The target was a secretion system C-terminal sorting domain-containing protein from Robiginitalea, possibly just one domain of it: MKQIYLLLFFMGTFGLAAQQTDAVAGSGEARIRLHPNPATANVVYIESDSAAPKTVRVYDLFGKVVLERRLSGDALAIDLLVPGVYMVRVEQKGRYATKKLVVR

The starting binder was a nanobody (VHH) of 119 residues: QVQLAETGGGLVQPGGARTLSCAASESIFRFVLVGWYRQAPGKPRELVAEIFPPGQKIYGDSLKGRFTISRDNAANTVNLQMNNLAPEDTALYYCNALEFTGDDVSIYWGQGTQVTVSS

Modelled complex:
């Protein structure tokens, strides 16, 4: 999630009625936080603004799903992952978010 | 600056086929994923297909194998072959690319190309 700049000065939001659909990097993206990253223990936490369940898929950089879980809370066990770089895709309420995960 | 340009949209008859192409201003191998999303009026944008640089593919759940994503390395494009199109496939189709930037992911979108399946 890049905090691209949300330029809070919205005086320029006057053309706003037309702008609402482009608020973030895309209407299908969920806002999440993934920590700790790098991960050095067997658990990471995936936090979002919603309590709805999350479907989490972890891919290696060749596109293989190496971990798939449906979470009702925030904790994701990663003890099966060897050290490396992974792409984490989180789906929640029909929206997607993607994060980089570094496991050491 | 990353720019993505979609081509190939238009009007198509039910049962027809169409190929969309996404040209990137940067090498498509810089991205961890390149692919396609679509958005019909009044609906959220949904995943259609994505492809990793080595070639592994991800497809959205509702496509039933009618769509195929592929990569053309020489043209530096990512293409979506859509077959057996139906009115429910009418949508604005966006190219999308994801890049790792430090601890996070940067996401780039094209302007979209409209596919309209007449009934």
């Amino acid at each position: 999630m890049k905090q691209i700049y949300l330029l809070l000065f919205f005086m320029g939001t006057f053309g706003l009625a037309a702008q609402q659909t482009d608020a973030v990097a895309g209407s299908g993206e969920a806002r999440i936080r993934l920590h700790p990253n790098p991960a050095t223990a067997n658990v990471v936490y995936i936090e979002s603004d919603s309590a709805a369940p999350k479907t989490v898929r972890v891919y290696d950089l060749f596109g293989k799903v190496v971990l798939e879980r449906r979470l009702s809370g925030d904790a994701l066990a990663i003890d099966l992952l060897v050290p490396g770089v992974y792409m984490v895709r989180v789906e929640q309420k029909g929206r997607y978010a993607t994060k980089k995960l570094v496991v050491r | 600056q990353v720019q993505l340009a979609e081509t190939g949209g238009g009007l198509v008859q039910p049962g027809g086929a169409r190929t969309l192409s996404c040209a990137a201003s940067e090498s498509i191998f810089r991205f961890v994923l390149v692919g396609w999303y679509r958005q019909a009026p009044g609906k959220p944008r949904e995943l259609v297909a994505e492809i990793f640089p080595p070639g592994q593919k991800i497809y959205g759940d509702s496509l039933k194998g009618r769509f195929t994503i592929s990569r053309d390395n020489a043209a530096n494009t990512v293409n979506l072959q859509m077959n057996n199109l139906a009115p429910e496939d009418t949508a604005l189709y966006y190219c999308n690319a994801l890049e790792f930037t430090g601890d996070d992911v940067s996401i780039y979108w094209g302007q979209g190309t409209q596919v309209t399946v007449s009934s």

The site was a patch of target strands and neighbouring loops. Hydrophobic Y59, L61, F62, V85, M87 and Y96 shared it with T98 and the positively charged R89, K99 and K100. Numbering runs sequentially along each chain, with no antibody scheme.

At the start, the binder's CDR1 met target M87 through V32 and L33. CDR2 covered the stretch from Y59 to G63 and formed a salt bridge to R89, while CDR3 ran along T98, K99 and K100. Each trial made replacements in the best design so far, called the parent. The structures were modelled, so every effect on binding is a prediction rather than a measurement.

## Trial 1: positions 32 and 100

V to M at position 32, together with F to S at position 100, was expected to weaken the complex greatly. In the parent, V32 leaned on target M87, and the F100 ring in CDR3 lay against target L61, V85, M87 and K100. The variant could not be placed reliably. A small polar serine would probably leave that greasy patch uncovered, though the two replacements could not be judged separately.

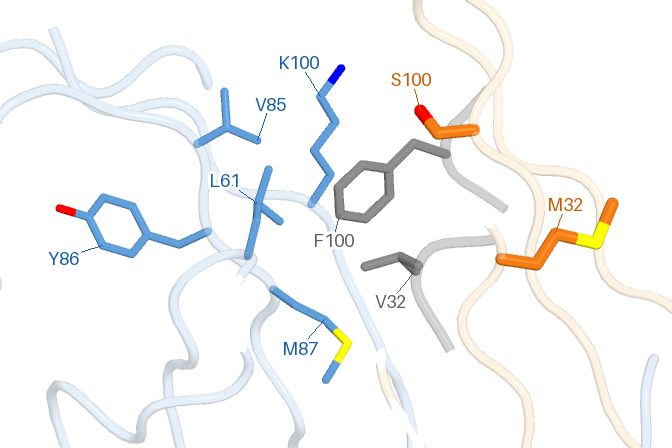
V to M at position 32 and F to S at position 100, overlaid on the parent's pose near target L61, V85, M87 and K100, with old side chains gray, new ones orange and target residues blue. Throughout, dashed lines are the polar contacts of just the one model drawn; some don't hold up in repeat predictions, and the text doesn't count them.

## Trial 2: position 98

L to N at position 98 reduced predicted binding. The CDR3 leucine had rested against target T98, and with asparagine no dependable arrangement emerged. The two side chains are similar in size, which suggests that this spot needed a nonpolar surface more than a polar amide.

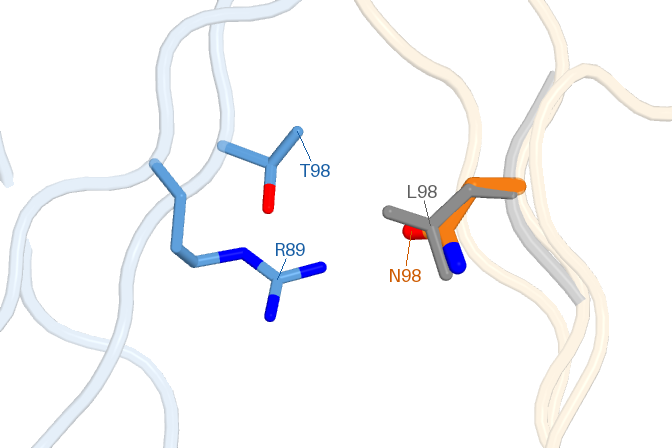
L to N at position 98, overlaid on the parent's pose beside target R89 and T98.

## Trial 3: position 102

G to W at position 102 was expected to raise affinity. Like the glycine, the tryptophan hydrogen-bonded to target K100 through its backbone. The binder settled differently, and its T101 gained a backbone hydrogen bond to the same lysine. Losing a flexible glycine may have steadied CDR3, since the new ring showed no contact of its own. This variant became the parent.

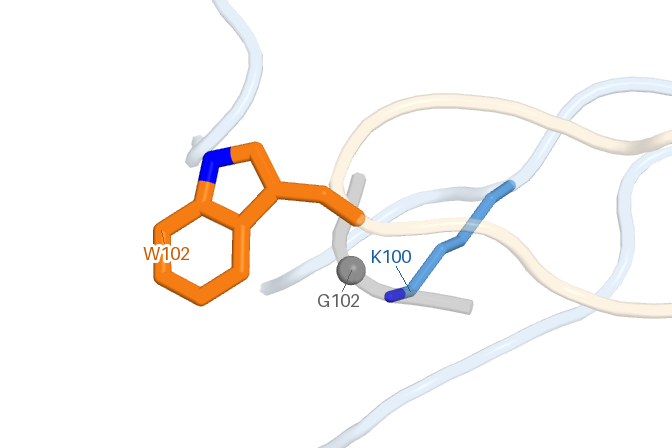
G to W at position 102, with target K100.

## Trial 4: position 100

The binder bearing F to L at position 100 fell far short of the parent in predicted binding. The ring had spanned target L61, V85, M87 and K100, and without it the binding arrangement was uncertain. Leucine is hydrophobic but smaller, and it probably covered too little of the patch in this parent.

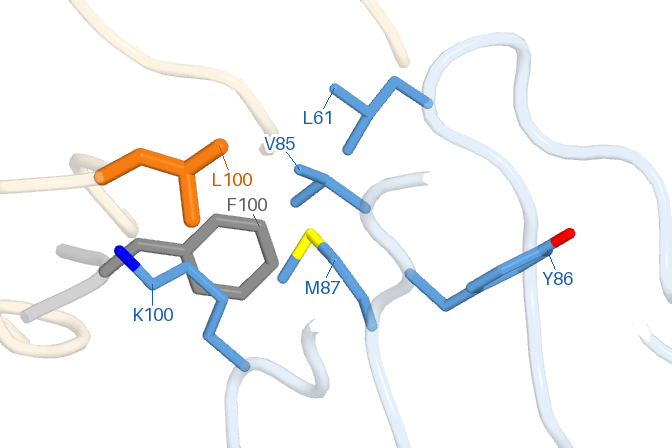
F to L at position 100, with target L61, V85, M87 and K100.

## Trial 5: positions 105 and 107

V to I at position 105, with I to S at position 107, was expected to weaken the complex. V105 had touched target T98, and isoleucine reached K99 and K100 as well. S107 hydrogen-bonded to target E29, which I107 had only grazed. The binder also moved, and these added contacts did not explain the loss.

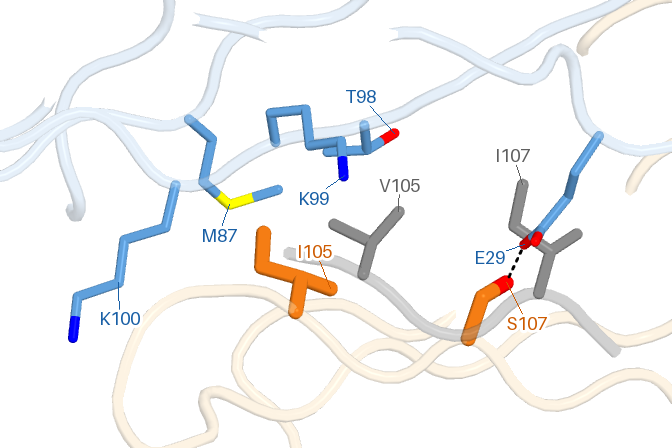
V to I at position 105 and I to S at position 107, with target E29, T98, K99 and K100.

## Trial 6: positions 33 and 100

L to G at position 33, with F to L at position 100, cut predicted binding sharply. Both original side chains had pressed against target M87, and the variant found no clear seat on the target. Glycine presumably stripped more cover from the methionine, but L100 alone had already caused a large predicted loss, so glycine's share was unknown.

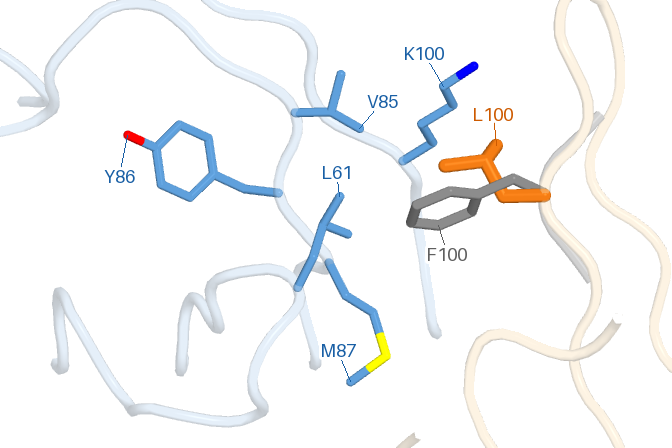
F to L at position 100, overlaid on the parent's pose near target L61, V85, M87 and K100.

## Trial 7: positions 52 and 107

F to L at position 52, with I to T at position 107, was expected to lower affinity greatly. F52 in CDR2 had lain against target Y59, G63 and M87, whereas I107 merely brushed E29. No trustworthy placement emerged for the variant. Losing the ring seemed the likelier cause, though neither replacement was tried alone.

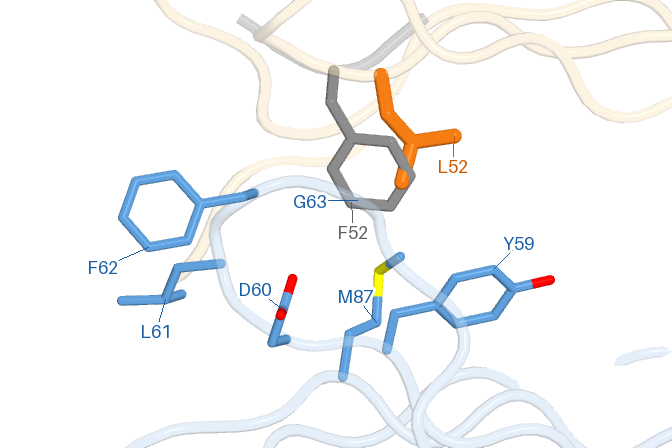
F to L at position 52, with target Y59, F62, G63 and M87.

## Trial 8: position 32

The binder bearing V to L at position 32 was predicted to outperform the parent. In that parent, the CDR1 valine scarcely reached target L61. Leucine, longer by a carbon, made firm contact with both L61 and M87, apparently filling space beside the patch that the binder's F100 covered. L32 was carried forward.

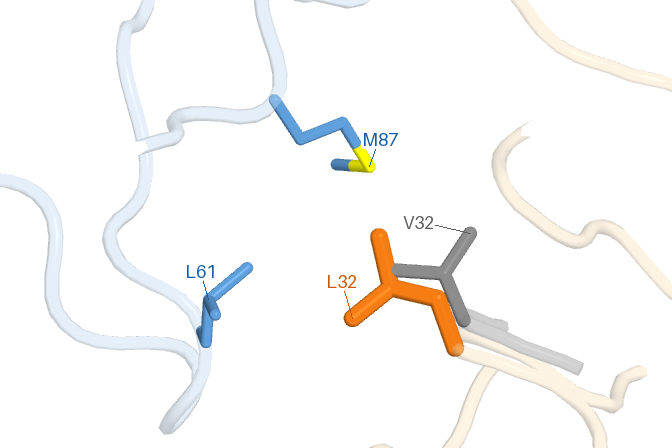
V to L at position 32, with target L61 and M87.

## Trial 9: positions 54 and 102

P to A at position 54, with W to D at position 102, was expected to strengthen the complex. Alanine kept only a trace of proline's contact with target F62, while D102 retained the backbone hydrogen bond to target K100. The binder repositioned, and its framework Y37 lost contact with target Y96.

The contacts did not account for the gain. An aspartate might suit the positive charge around target K99 and K100, but no salt bridge from it appeared, and neither replacement was isolated. Both entered the parent.

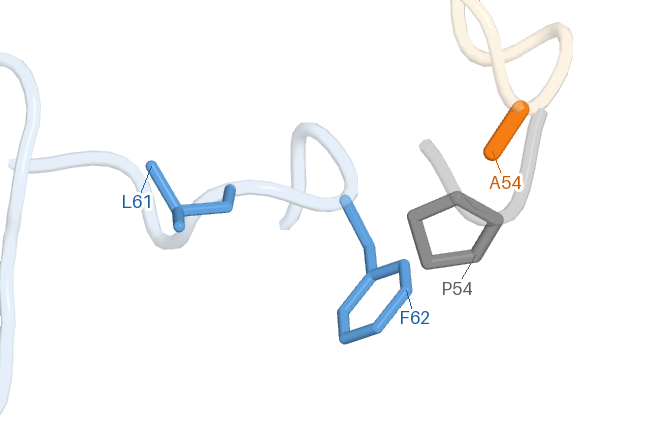
P to A at position 54, with target L61 and F62.

## Trial 10: position 100

F to L at position 100, now in the updated parent, did essentially nothing to predicted binding. Leucine stayed against target K100 but gave up L61, V85 and M87. As the binder adjusted, its D104 gained a hydrogen bond to the K100 backbone.

This differed sharply from trial 4. Perhaps L32, which also covered target L61 and M87, made the ring less necessary, although positions 54 and 102 had changed too. The parent kept F100.

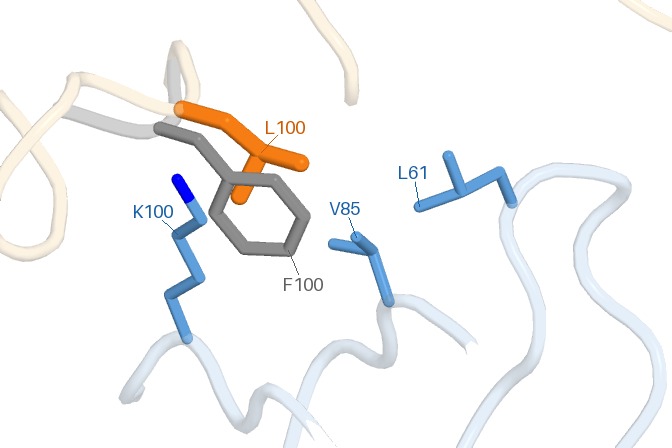
F to L at position 100, with the parent overlaid on the variant's pose near target L61, V85 and K100.

## Trial 11: position 50

E to Y at position 50 was expected to lower affinity drastically. The CDR2 glutamate had formed a salt bridge with target R89, and the tyrosine variant had no well-defined position on the target. A bulky, neutral ring probably left the arginine without its charged partner and may have crowded it too.

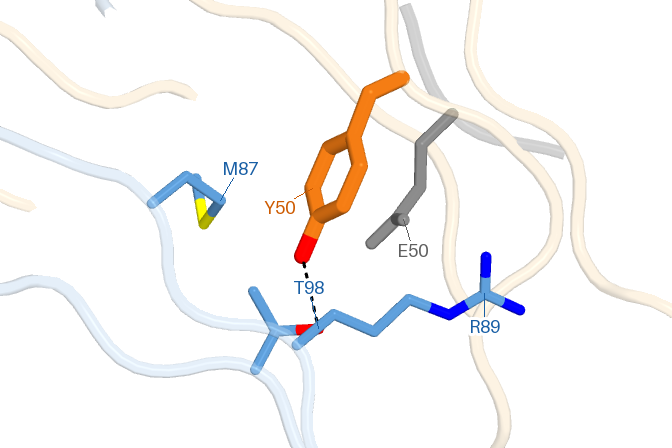
E to Y at position 50, with target M87, R89 and T98.

## Trial 12: position 33

The binder bearing L to S at position 33 was predicted to do far worse than the parent. Leucine had sat against target M87, whereas serine made no lasting contact. The binder shifted and its F52 reached M87, evidently without making up the difference. The methionine seemed to need a sizeable hydrophobic neighbour here.

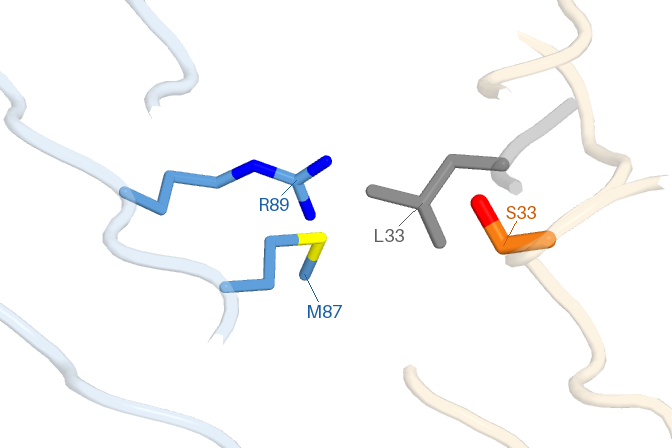
L to S at position 33, with target M87 and R89.

## Trial 13: position 52

F to W at position 52 was expected to weaken the complex. Phenylalanine had contacted target Y59, F62 and G63, and tryptophan added L61 and M87. The binder moved, bringing its L98 onto target M87 and its V105 onto target K100.

However, framework L47 left target Y96. The binder's D61 also drew away from target E91, relieving a like-charge pairing, yet the net prediction was still a loss. The larger ring probably pushed the binder out of a better overall fit.

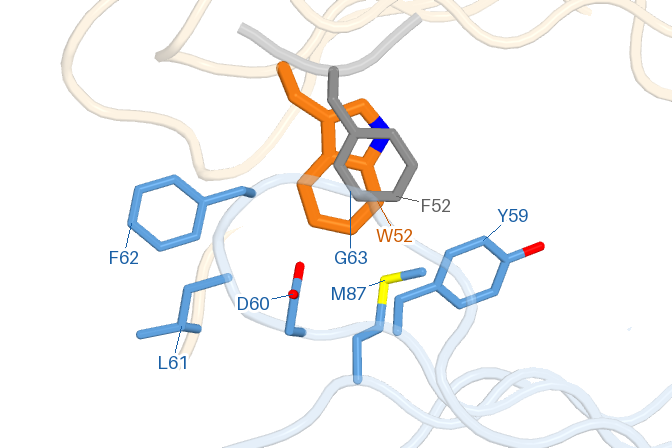
F to W at position 52, with target Y59, L61, F62, G63 and M87.

## Trial 14: positions 52 and 105

F to W at position 52, with V to I at position 105, reduced predicted binding greatly. W52 spread over the same wider patch, and I105 added target K100 to valine's contacts with T98 and K99. The binder's D104 gained a hydrogen bond to the K100 backbone, but L47 again left target Y96, and F100 lost target M87. The drop exceeded that with W52 alone, so the extra bulk at 105 may have compounded the displacement.

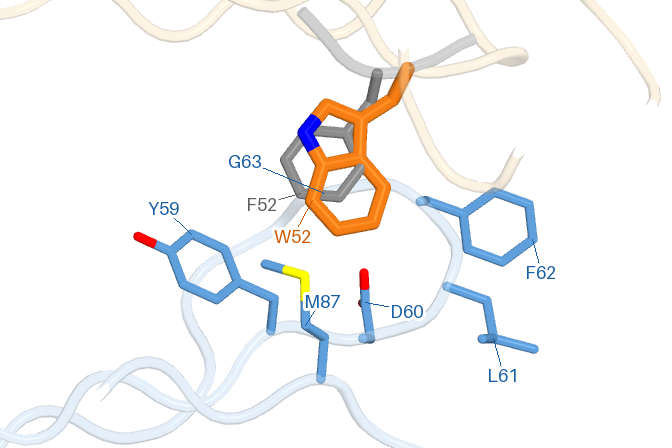
F to W at position 52, with target Y59, L61, F62, G63 and M87.

## Trial 15: position 107

I to Q at position 107 was expected to leave affinity intact. I107 had shared a backbone-to-backbone hydrogen bond with target V24. After the binder resettled, glutamine had no consistent contact, suggesting that this bond contributed little or was compensated. The parent stayed as it was.

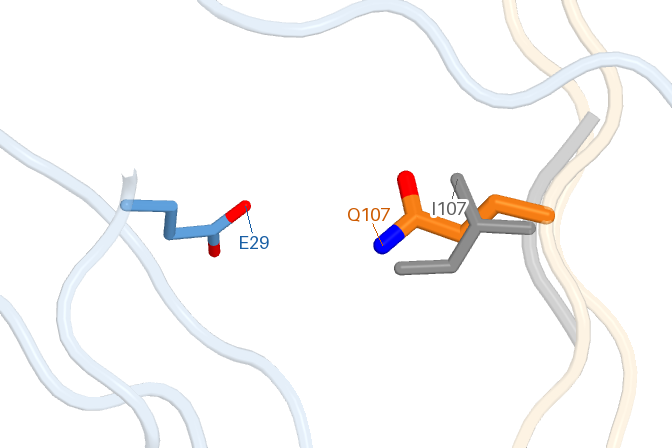
I to Q at position 107, with target E29.

## Trial 16: positions 52 and 107

The binder bearing F to W at position 52 and I to Q at position 107 fell well below the parent in predicted binding. W52 again widened its reach, and the binder's L47 came off target Y96. Q107 lost the backbone bond to target V24 and only skimmed T98. Glutamine had been neutral alone, so the V24 bond may have mattered more once tryptophan had moved the binder.

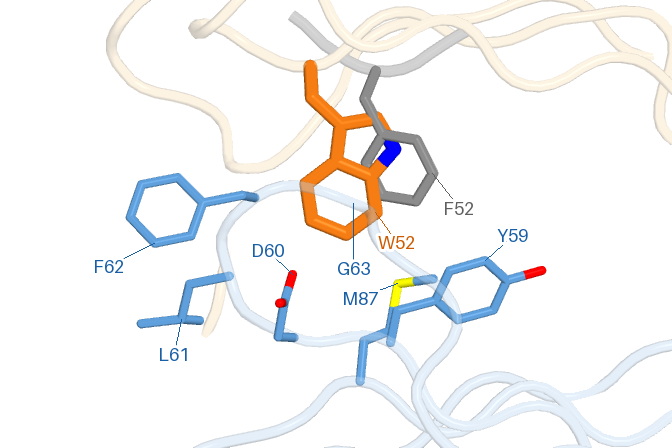
F to W at position 52, with target Y59, L61, F62, G63 and M87.

## Trial 17: positions 52 and 56

F to W at position 52, with Q to K at position 56, was expected to weaken the complex. Lysine lay against target G63 just as glutamine had, with no salt bridge. The other contact changes and the size of the loss resembled trial 13, which pointed to tryptophan as the main cause.

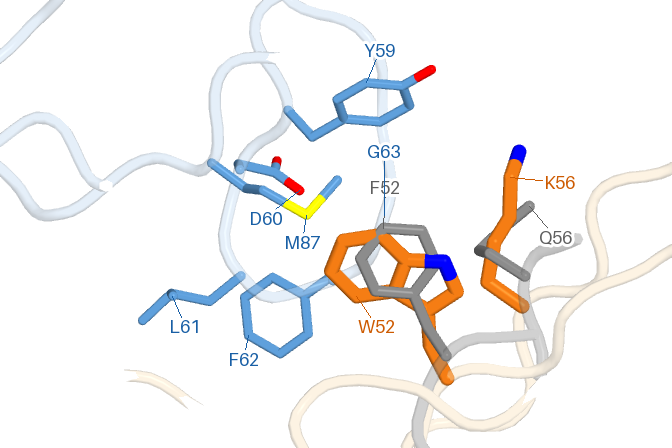
F to W at position 52 and Q to K at position 56, with target Y59, F62, G63 and M87.

## Trial 18: positions 100 and 107

F to L at position 100, with I to Q at position 107, left predicted binding about the same. L100 again kept only its contact with target K100, and the binder's D104 bonded to that lysine's backbone. Q107 traded the V24 backbone bond for a hydrogen bond to target E29. These polar contacts may have offset what was lost, but neither replacement was kept.

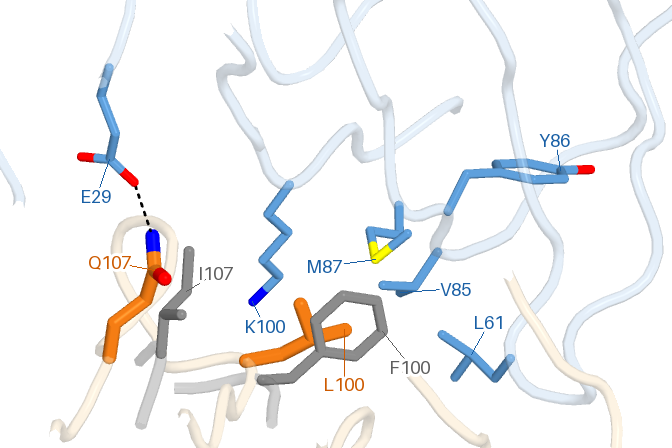
F to L at position 100 and I to Q at position 107, with target E29, L61, V85, M87 and K100.

## The resulting design

The best design came from trial 9: QVQLAETGGGLVQPGGARTLSCAASESIFRFLLVGWYRQAPGKPRELVAEIFPAGQKIYGDSLKGRFTISRDNAANTVNLQMNNLAPEDTALYYCNALEFTDDDVSIYWGQGTQVTVSS

It differed from the start by V to L at position 32, P to A at position 54 and G to D at position 102. Its predicted binding was far better than the starting nanobody's, and its interface was modelled with confidence.

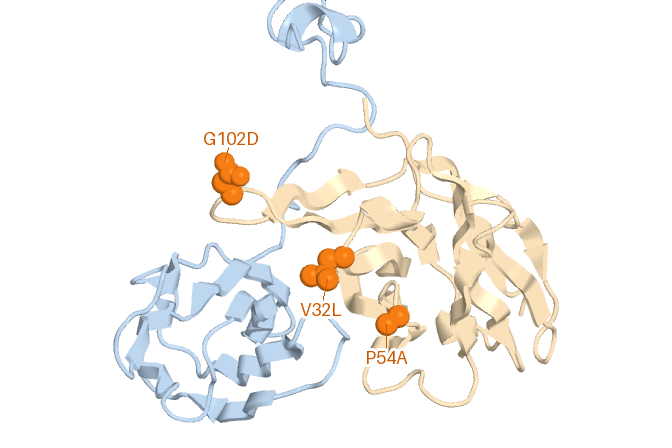
The final complex, with the target pale blue, the binder pale orange and side chains that differ from the start as orange spheres.

## What this target wants

The predictions favored hydrophobic cover over target L61 and M87, supplied by binder leucines at 32 and 33 and phenylalanine at 100. Leucine at 100 was tolerated only in the later parent. They also favored phenylalanine at 52 against target Y59, F62 and G63, glutamate at 50 opposite target R89, and leucine at 98 against target T98.

Along the target's lysines, the favored CDR3 bonded to K100 through its backbone at 101 and 102, with D104 paired to K99. Position 102 accepted side chains as different as tryptophan and aspartate, and 107 tolerated glutamine while F52 remained.

The predictions argued against small or polar residues at 33, asparagine at 98 and tyrosine at 50. They also disfavored tryptophan at 52 and both variants with isoleucine at 105, where extra local contacts came with a shifted binder and weaker modelled binding.